Client: Which surface of the target, a DUF2493 domain-containing protein from Coprobacillaceae, does this nanobody cover?

The target sequence is MAKVVIAGPRNFTNKEFIFSKLLELEILYHDGKDWTEIVEGGAKGVDTIAKQYAEEFSYPLKEFPADWDKYGKSAGPLRNQQMAEYSDVLIAFYNGSRGTSNIIKQAMQHGLTIHIIPIQ

The starting nanobody is QVQLVESGGALVQPGGSLRLSCAASGFTLYGAEVRWYRQAPGKEREWVAGMQVQYDIISYEDSVKGRFTISRDDARNTVYLQMNSLKPEDTAVYYCNVYLRRRYWGQGTQVTVSS

The predicted pose of the binder on its target:
Amino acid sequence: MAKVVIAGPRNFTNKEFIFSKLLELEILYHDGKDWTEIVEGGAKGVDTIAKQYAEEFSYPLKEFPADWDKYGKSAGPLRNQQMAEYSDVLIAFYNGSRGTSNIIKQAMQHGLTIHIIPIQ
Amino acid sequence: QVQLVESGGALVQPGGSLRLSCAASGFTLYGAEVRWYRQAPGKEREWVAGMQVQYDIISYEDSVKGRFTISRDDARNTVYLQMNSLKPEDTAVYYCNVYLRRRYWGQGTQVTVSS
Repeated sequence: MAKVVIAGPRNFTNKEFIFSKLLELEILYHDGKDWTEIVEGGAKGVDTIAKQYAEEFSYPLKEFPADWDKYGKSAGPLRNQQMAEYSDVLIAFYNGSRGTSNIIKQAMQHGLTIHIIPIQ
Repeated sequence: QVQLVESGGALVQPGGSLRLSCAASGFTLYGAEVRWYRQAPGKEREWVAGMQVQYDIISYEDSVKGRFTISRDDARNTVYLQMNSLKPEDTAVYYCNVYLRRRYWGQGTQVTVSS
């Protein structure tokens, strides 16, 4: 059973690409472990499309929104830490952005399996 | 057959340096995630450092930051952990963990920092 974090930049909105990669990973890298829950951070872009994926394919969804009002600049990293502590797998759509690099580093620390999908 | 070989563990004095190696055979480390863990007697295994080899995404546990450096040699299919300014609390068995489609562990290498 695997709880899967889907992360990436706020400005990447190519739904067809994201869905095709998620379907590919679900089939090819299932590794005998069913995906049981989609996890995302509540941001625009990849996070929003991850929510759409969960809805269309009937996965439970766990959203970890950042509390910018309470934590300011630390809200993103704190939210990412929560997701890494909760989850088993990270799928990161990666163009080098600082936010996506942060969740990858958190996933390394917390022992998640990491799949990186390069994007522009 | 896939194989991970860790080496470089030794007895050193405080303030000394060691370089640990994690060499892979049977697959390339390019694209893999390499993590170093350590386990001291009577303690739980703890993460020390990690590298995603393709993108050179590197992170360190706070207590080793600035003293330890993770690096790679693609020609030798090897990842290194350079450990400087060693302290007695760095004494542990150090393990290499590699993920590329499957997860592999090395056997561990003993590092002892003692006067």

Consultant: Mainly a helix and neighbouring strands near the end of the target chain. The helix presents Ile104, Lys105, Met108 and Gln109, a loop follows at Gly111 and Leu112, and the strands supply Tyr94 and Thr113 through Ile116. Numbering is sequential along each chain, with no antibody scheme. Every structure, gain, loss and neutral result here is a computational estimate, not a measurement. Each trial makes one replacement in the parent, the best nanobody so far.

Client: Isoleucine 57 to alanine, then. This CDR2 residue rests against target Tyr94, Ile104, Lys105 and Met108. Is affinity likely to rise or fall?

Consultant: Likely to fall, and no dependable pose emerges. A lone methyl group probably cannot fill the greasy space that isoleucine occupies.

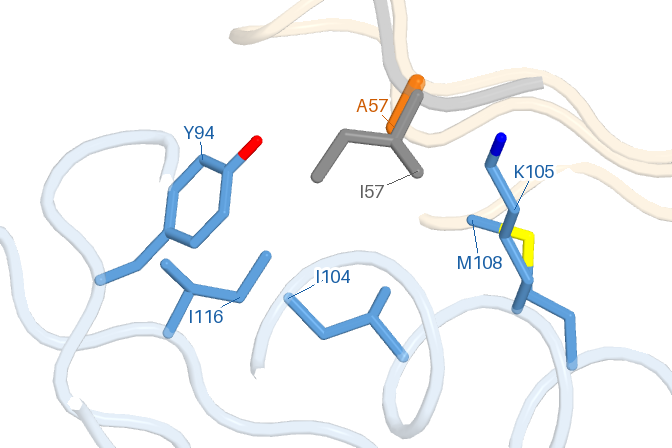
Isoleucine 57 to alanine, overlaid on the parent's pose, with the old side chain gray, the new one orange, and target residues including Tyr94, Ile104 and Met108 blue. Here and below, any dashes link polar atoms that lie close in one sampled model; some don't hold up in repeat predictions, and the text doesn't count them.

Client: What's the likely effect of isoleucine 57 to proline, at that same patch?

Consultant: Likely a large loss in binding, with the placement again uncertain. Proline has less reach and lacks a backbone NH, so it may also distort CDR2.

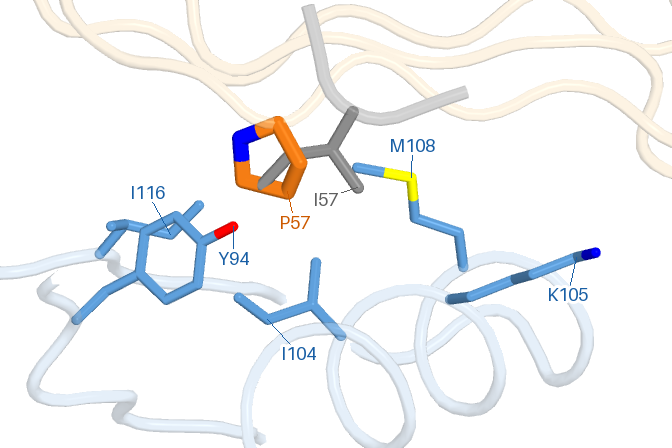
Isoleucine 57 to proline, near target Tyr94, Ile104 and Met108.

Client: Its neighbour only grazes target Lys105. After isoleucine 58 to aspartate, does the nanobody bind more or less avidly?

Consultant: Apparently neither; predicted binding is about level, so the parent stays. Aspartate also just grazes the lysine, probably too distantly for a useful salt bridge.

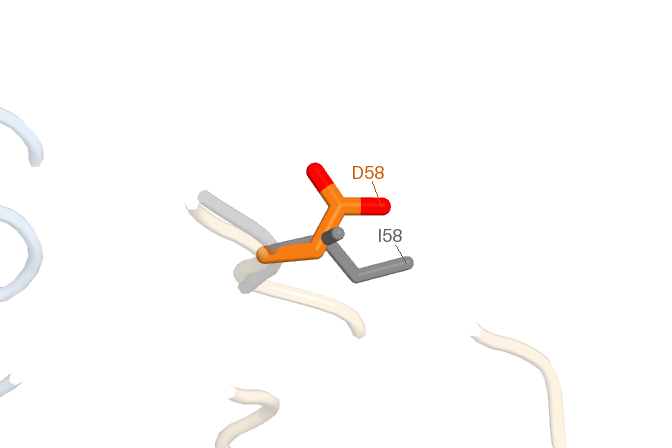
Isoleucine 58 to aspartate, with no target residue close enough to draw.

Client: In CDR3, Tyr99 lies against target Thr113. Following tyrosine 99 to leucine, how does binding compare with the parent's?

Consultant: It is predicted to be far worse, with no reliable pose. A flat ring may cover this strand in a way branched leucine cannot.

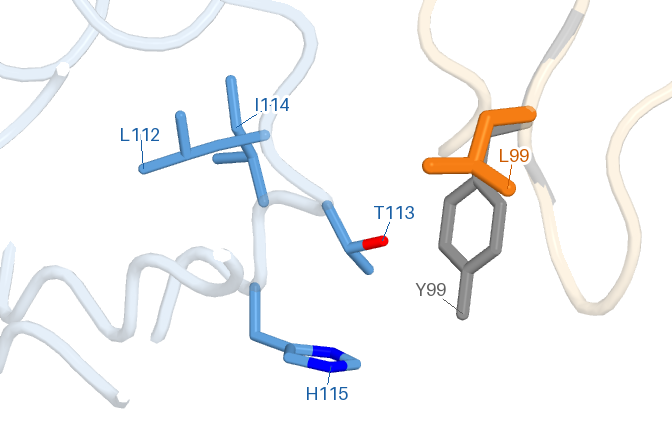
Tyrosine 99 to leucine, beside target Thr113 and His115.

Client: Arg35, in CDR1, hydrogen-bonds to the backbone of target Met108 and Leu112 and presses on Met108 and Gly111. Tell me whether arginine 35 to tryptophan gains or loses affinity.

Consultant: It loses a great deal in the prediction, and its position is unresolved. Arginine suits the carbonyl oxygens exposed where a helix ends; rigid, bulky tryptophan probably cannot reproduce those bonds.

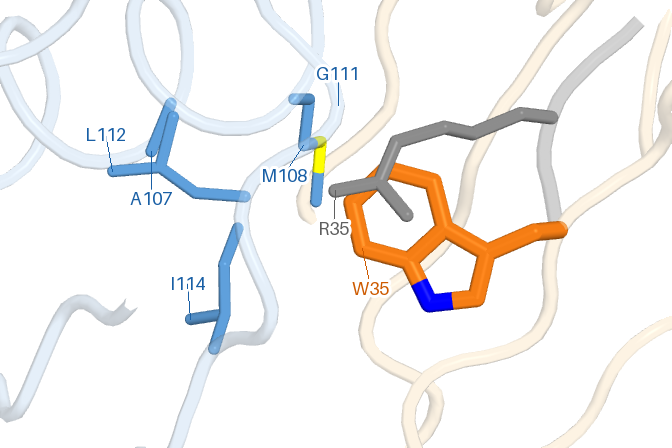
Arginine 35 to tryptophan, near target Met108, Gly111 and Leu112.

Client: Gln54, in CDR2, has no lasting contact with the target. Does glutamine 54 to glutamate weaken the hold?

Consultant: No, the modelled hold becomes firmer, and this variant becomes the parent. Glutamate makes no lasting contact either, so contacts don't explain the gain. Longer-range attraction to target lysines is one possibility.

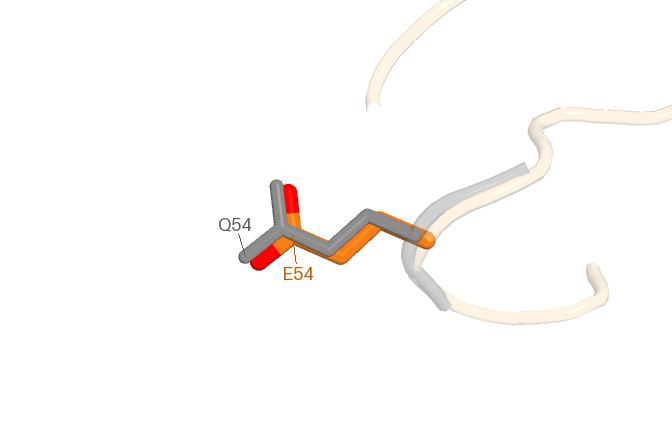
Glutamine 54 to glutamate, with no target residue within drawing range.

Client: Ser59, in CDR2, sits against target Lys105. Assess serine 59 to asparagine for a gain or loss of affinity.

Consultant: Likely neither, and the parent is kept. Asparagine touches both Lys105 and Met108 of the target. Other contacts shuffle: the nanobody's Ile57 gains target Ile116, for example, while its Arg35 loses the bond to Met108. Another small polar residue seems acceptable here.

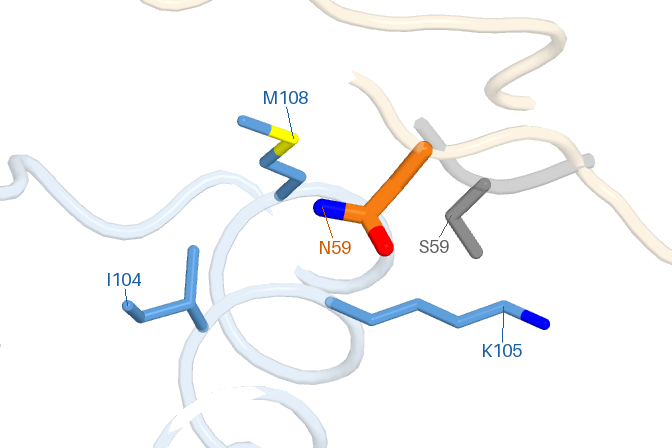
Serine 59 to asparagine, beside target Lys105 and Met108.

Client: What's the likely effect of arginine 101 to glycine? That CDR3 arginine only brushes target Tyr29.

Consultant: Likely a gain in binding, and it joins Glu54 in the parent. Glycine has no persistent contact. The nanobody's Glu33 now meets target Met108 and its Arg103 bonds to the Gly111 backbone, although Arg35 gives up its bond to Met108. Added flexibility or reduced positive charge may help CDR3 settle.

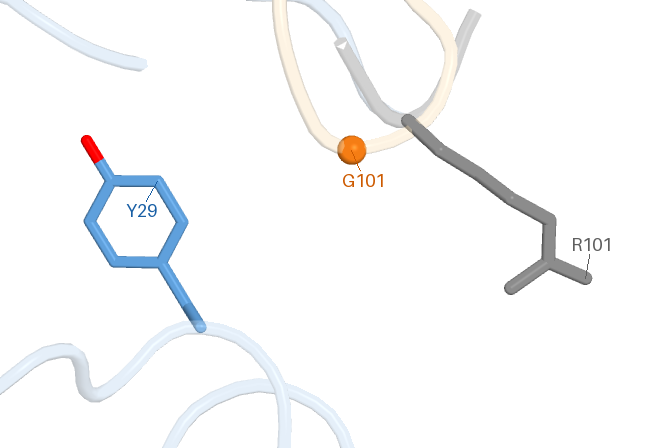
Arginine 101 to glycine, with target Tyr29.

Client: Tyr55, in CDR2, leans on target Tyr94 and Ile116. After tyrosine 55 to asparagine, is binding more or less avid?

Consultant: Much less avid, the prediction suggests, with no trustworthy pose. A short polar amide is probably a poor cover for these aromatic and aliphatic side chains.

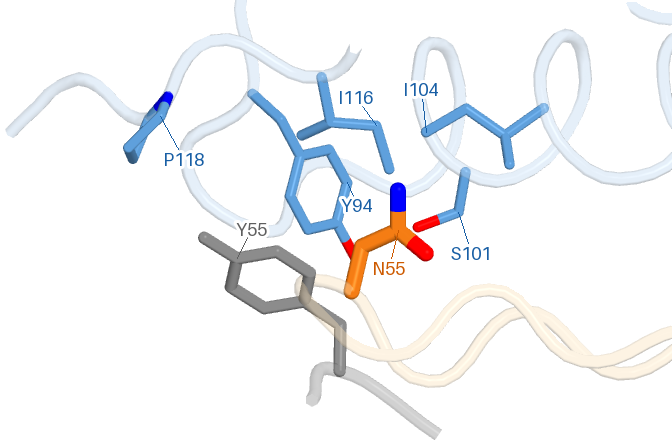
Tyrosine 55 to asparagine, overlaid on the parent's pose near target Tyr94 and Ile116.

Client: Gly50, in CDR2, makes only faint contact with target Met108. Following glycine 50 to arginine, how does the variant compare?

Consultant: It is expected to bind far worse than the parent, and cannot be placed with confidence. Glycine may be leaving room for the target helix, which a long charged side chain would crowd.

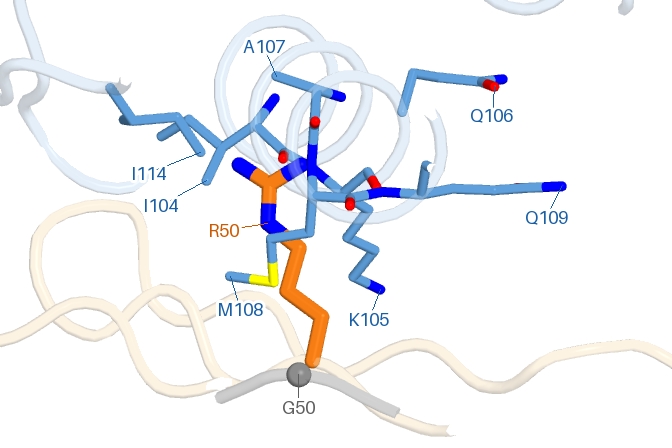
Glycine 50 to arginine, overlaid on the parent's pose beside target Ile104, Met108 and Gln109.

Client: Back at the ring touching target Tyr94 and Ile116, does tyrosine 55 to aspartate gain or lose affinity?

Consultant: It loses heavily, as computed, and no clear pose results. Like asparagine, aspartate lacks the ring, and burying its charge against nonpolar groups is probably costly.

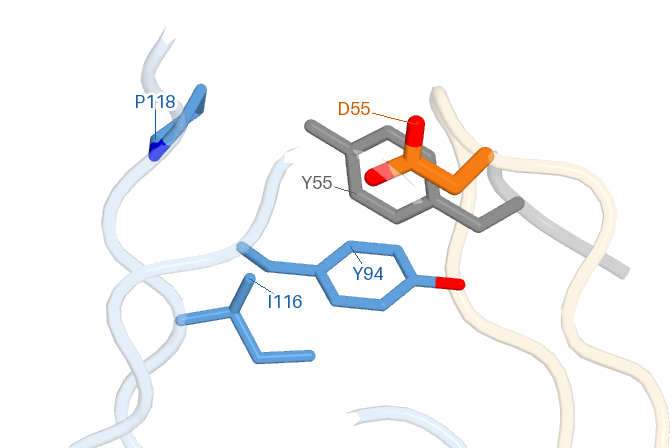
Tyrosine 55 to aspartate, near target Tyr94, Ile116 and Pro118.

Client: Glu33, in CDR1, now contacts target Met108 and Ile114. Does glutamate 33 to tryptophan reduce the hold?

Consultant: Yes, the predicted hold drops sharply, and the pose is in doubt. Those neighbours are hydrophobic, but there may be no room for an indole, and the acid itself may matter.

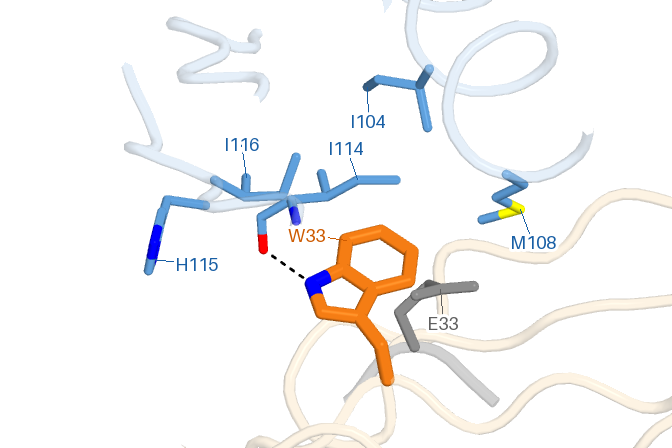
Glutamate 33 to tryptophan, near target Met108 and Ile114.

Client: Assess tyrosine 55 to leucine, again where the ring meets target Tyr94 and Ile116.

Consultant: Likely to lose affinity, though less than with the polar replacements. Leucine keeps target Ile116 and reaches Pro118 but misses Tyr94, and the nanobody's Arg103 loses its bond to Gly111. Hydrophobicity seems to do part of the job, with the ring needed to span the patch.

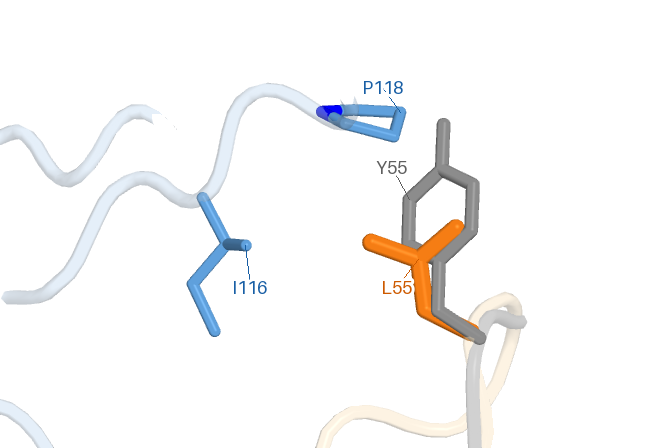
Tyrosine 55 to leucine, with the parent overlaid on the new pose near target Ile116 and Pro118.

Client: What's the likely effect of arginine 103 to glutamate? This CDR3 residue hydrogen-bonds to the backbone of target Gly111.

Consultant: Likely a large loss in binding, with no settled pose. Glutamate cannot donate a hydrogen bond to a carbonyl, and its charge may be repelled there.

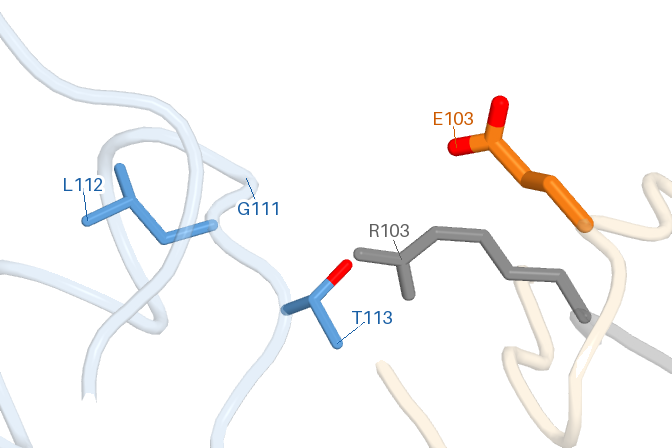
Arginine 103 to glutamate, near target Gly111, Leu112 and Thr113.

Client: Ile57 still touches target Tyr94, Ile104, Lys105 and Met108. After isoleucine 57 to methionine, is binding more or less avid?

Consultant: Far less avid in the model, which finds no convincing placement. Methionine is hydrophobic too, so isoleucine's compact, branched shape probably matters.

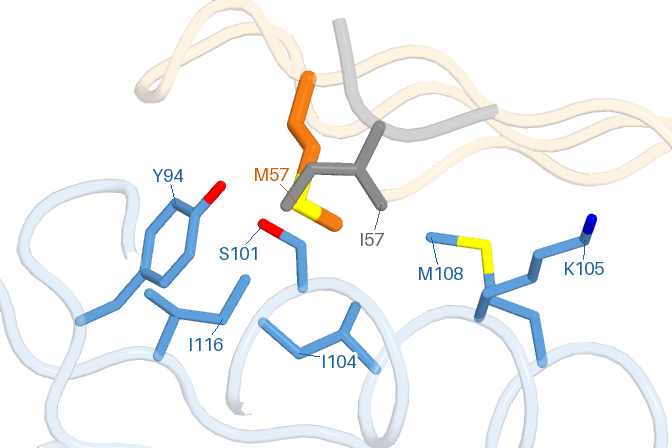
Isoleucine 57 to methionine, among target Tyr94, Ile104, Lys105 and Met108.

Client: Following serine 59 to alanine, at the contact with target Lys105, how does binding compare?

Consultant: It is predicted to be far worse than the parent's. Alanine still touches Lys105, but the nanobody's Glu33 loses target Met108 and its Arg103 loses the Gly111 bond. Since asparagine is tolerated, polarity may matter, though the contacts hardly explain so large a drop.

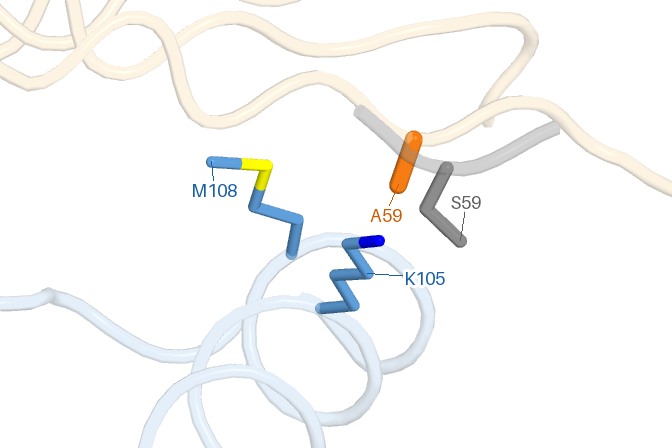
Serine 59 to alanine, beside target Lys105 and Met108.

Client: Tell me whether glutamate 33 to methionine, at the contact with target Met108 and Ile114, gains or loses affinity.

Consultant: It loses predicted affinity. The nanobody adopts a different pose, with Met33 against target Glu26 and Ile27. The acid may help specify the original orientation, which a greasy chain of similar length does not preserve.

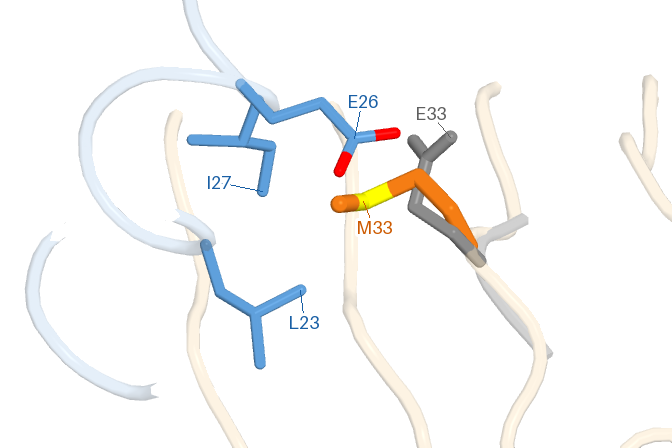
Glutamate 33 to methionine, with the parent overlaid on the new pose near target Leu23, Glu26 and Ile27.

Client: Does isoleucine 57 to threonine, against target Tyr94, Ile104, Lys105 and Met108, weaken the hold?

Consultant: Yes, the computed hold is greatly reduced, and the arrangement is uncertain. Threonine keeps the branching but is smaller and polar. Taken together, the replacements here suggest that size, shape and hydrophobicity all count.

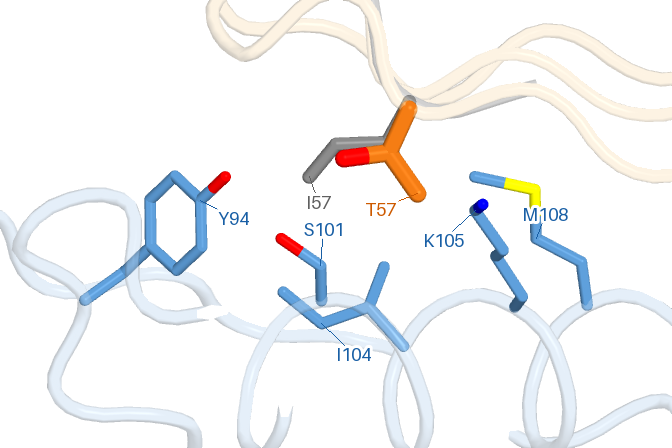
Isoleucine 57 to threonine, overlaid on the parent's pose near target Tyr94, Ile104 and Met108.

Client: Assess glutamate 33 to aspartate, where the parent touches target Met108 and Ile114.

Consultant: Likely to gain a great deal of affinity, and it is carried forward. Aspartate only skims those residues. The nanobody's Gln52 gains target Ile104 and Met108, while its Arg103 bonds to Thr113 in place of Gly111. The shorter acid may keep a useful charge while easing crowding at the hydrophobic patch.

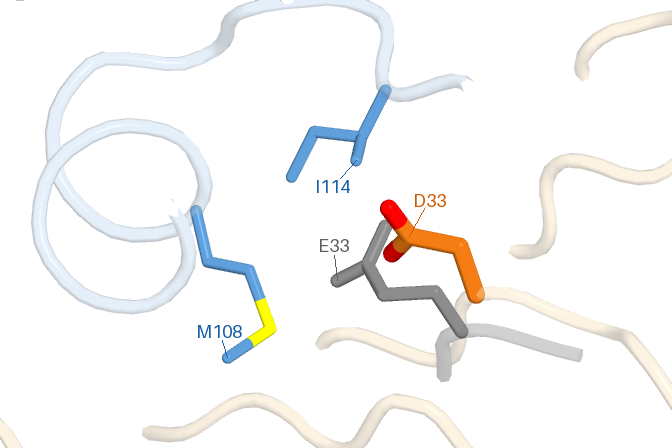
Glutamate 33 to aspartate, near target Met108 and Ile114.

Client: Which design is best overall?

Consultant: The one combining glutamine 54 to glutamate, arginine 101 to glycine and glutamate 33 to aspartate. It is predicted to bind far better than the starting nanobody, with a confidently modelled interface.

Its sequence is QVQLVESGGALVQPGGSLRLSCAASGFTLYGADVRWYRQAPGKEREWVAGMQVEYDIISYEDSVKGRFTISRDDARNTVYLQMNSLKPEDTAVYYCNVYLGRRYWGQGTQVTVSS

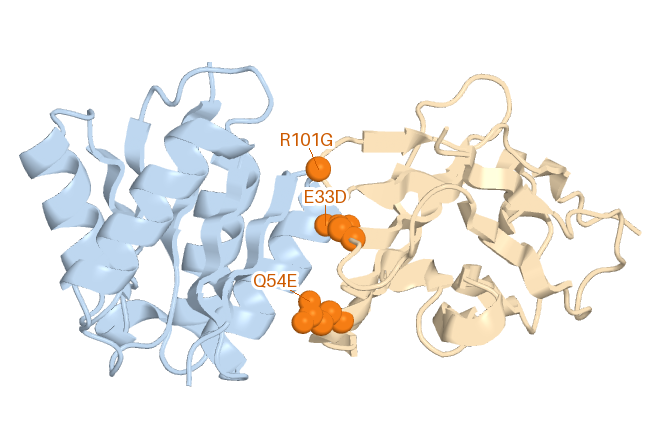
The final complex, with the target pale blue, the nanobody pale orange and the side chains that differ from the start as orange spheres.

Client: So what does this target want from a binder?

Consultant: The predictions favor closely fitted hydrophobic cover with hydrogen-bond donors alongside. On the nanobody, that means branched Ile57 against target Tyr94, Ile104 and Lys105, aromatic Tyr55 over Tyr94 and Ile116, and Tyr99 along Thr113 and His115. Arg35 bonds to the target's Leu112 backbone, and Arg103 to Thr113. The nanobody's Trp47 and Gln52 also cover target Met108, though neither is varied here.

Elsewhere on the nanobody, they favor a short acid at 33, a small polar residue at 59, glutamate at 54 and glycine at 101, while 58 tolerates aspartate. They argue against bulk at 33 or 50, removing either tyrosine ring, reshaping Ile57, stripping the polarity from 33 or 59, and giving up the arginines at 35 and 103.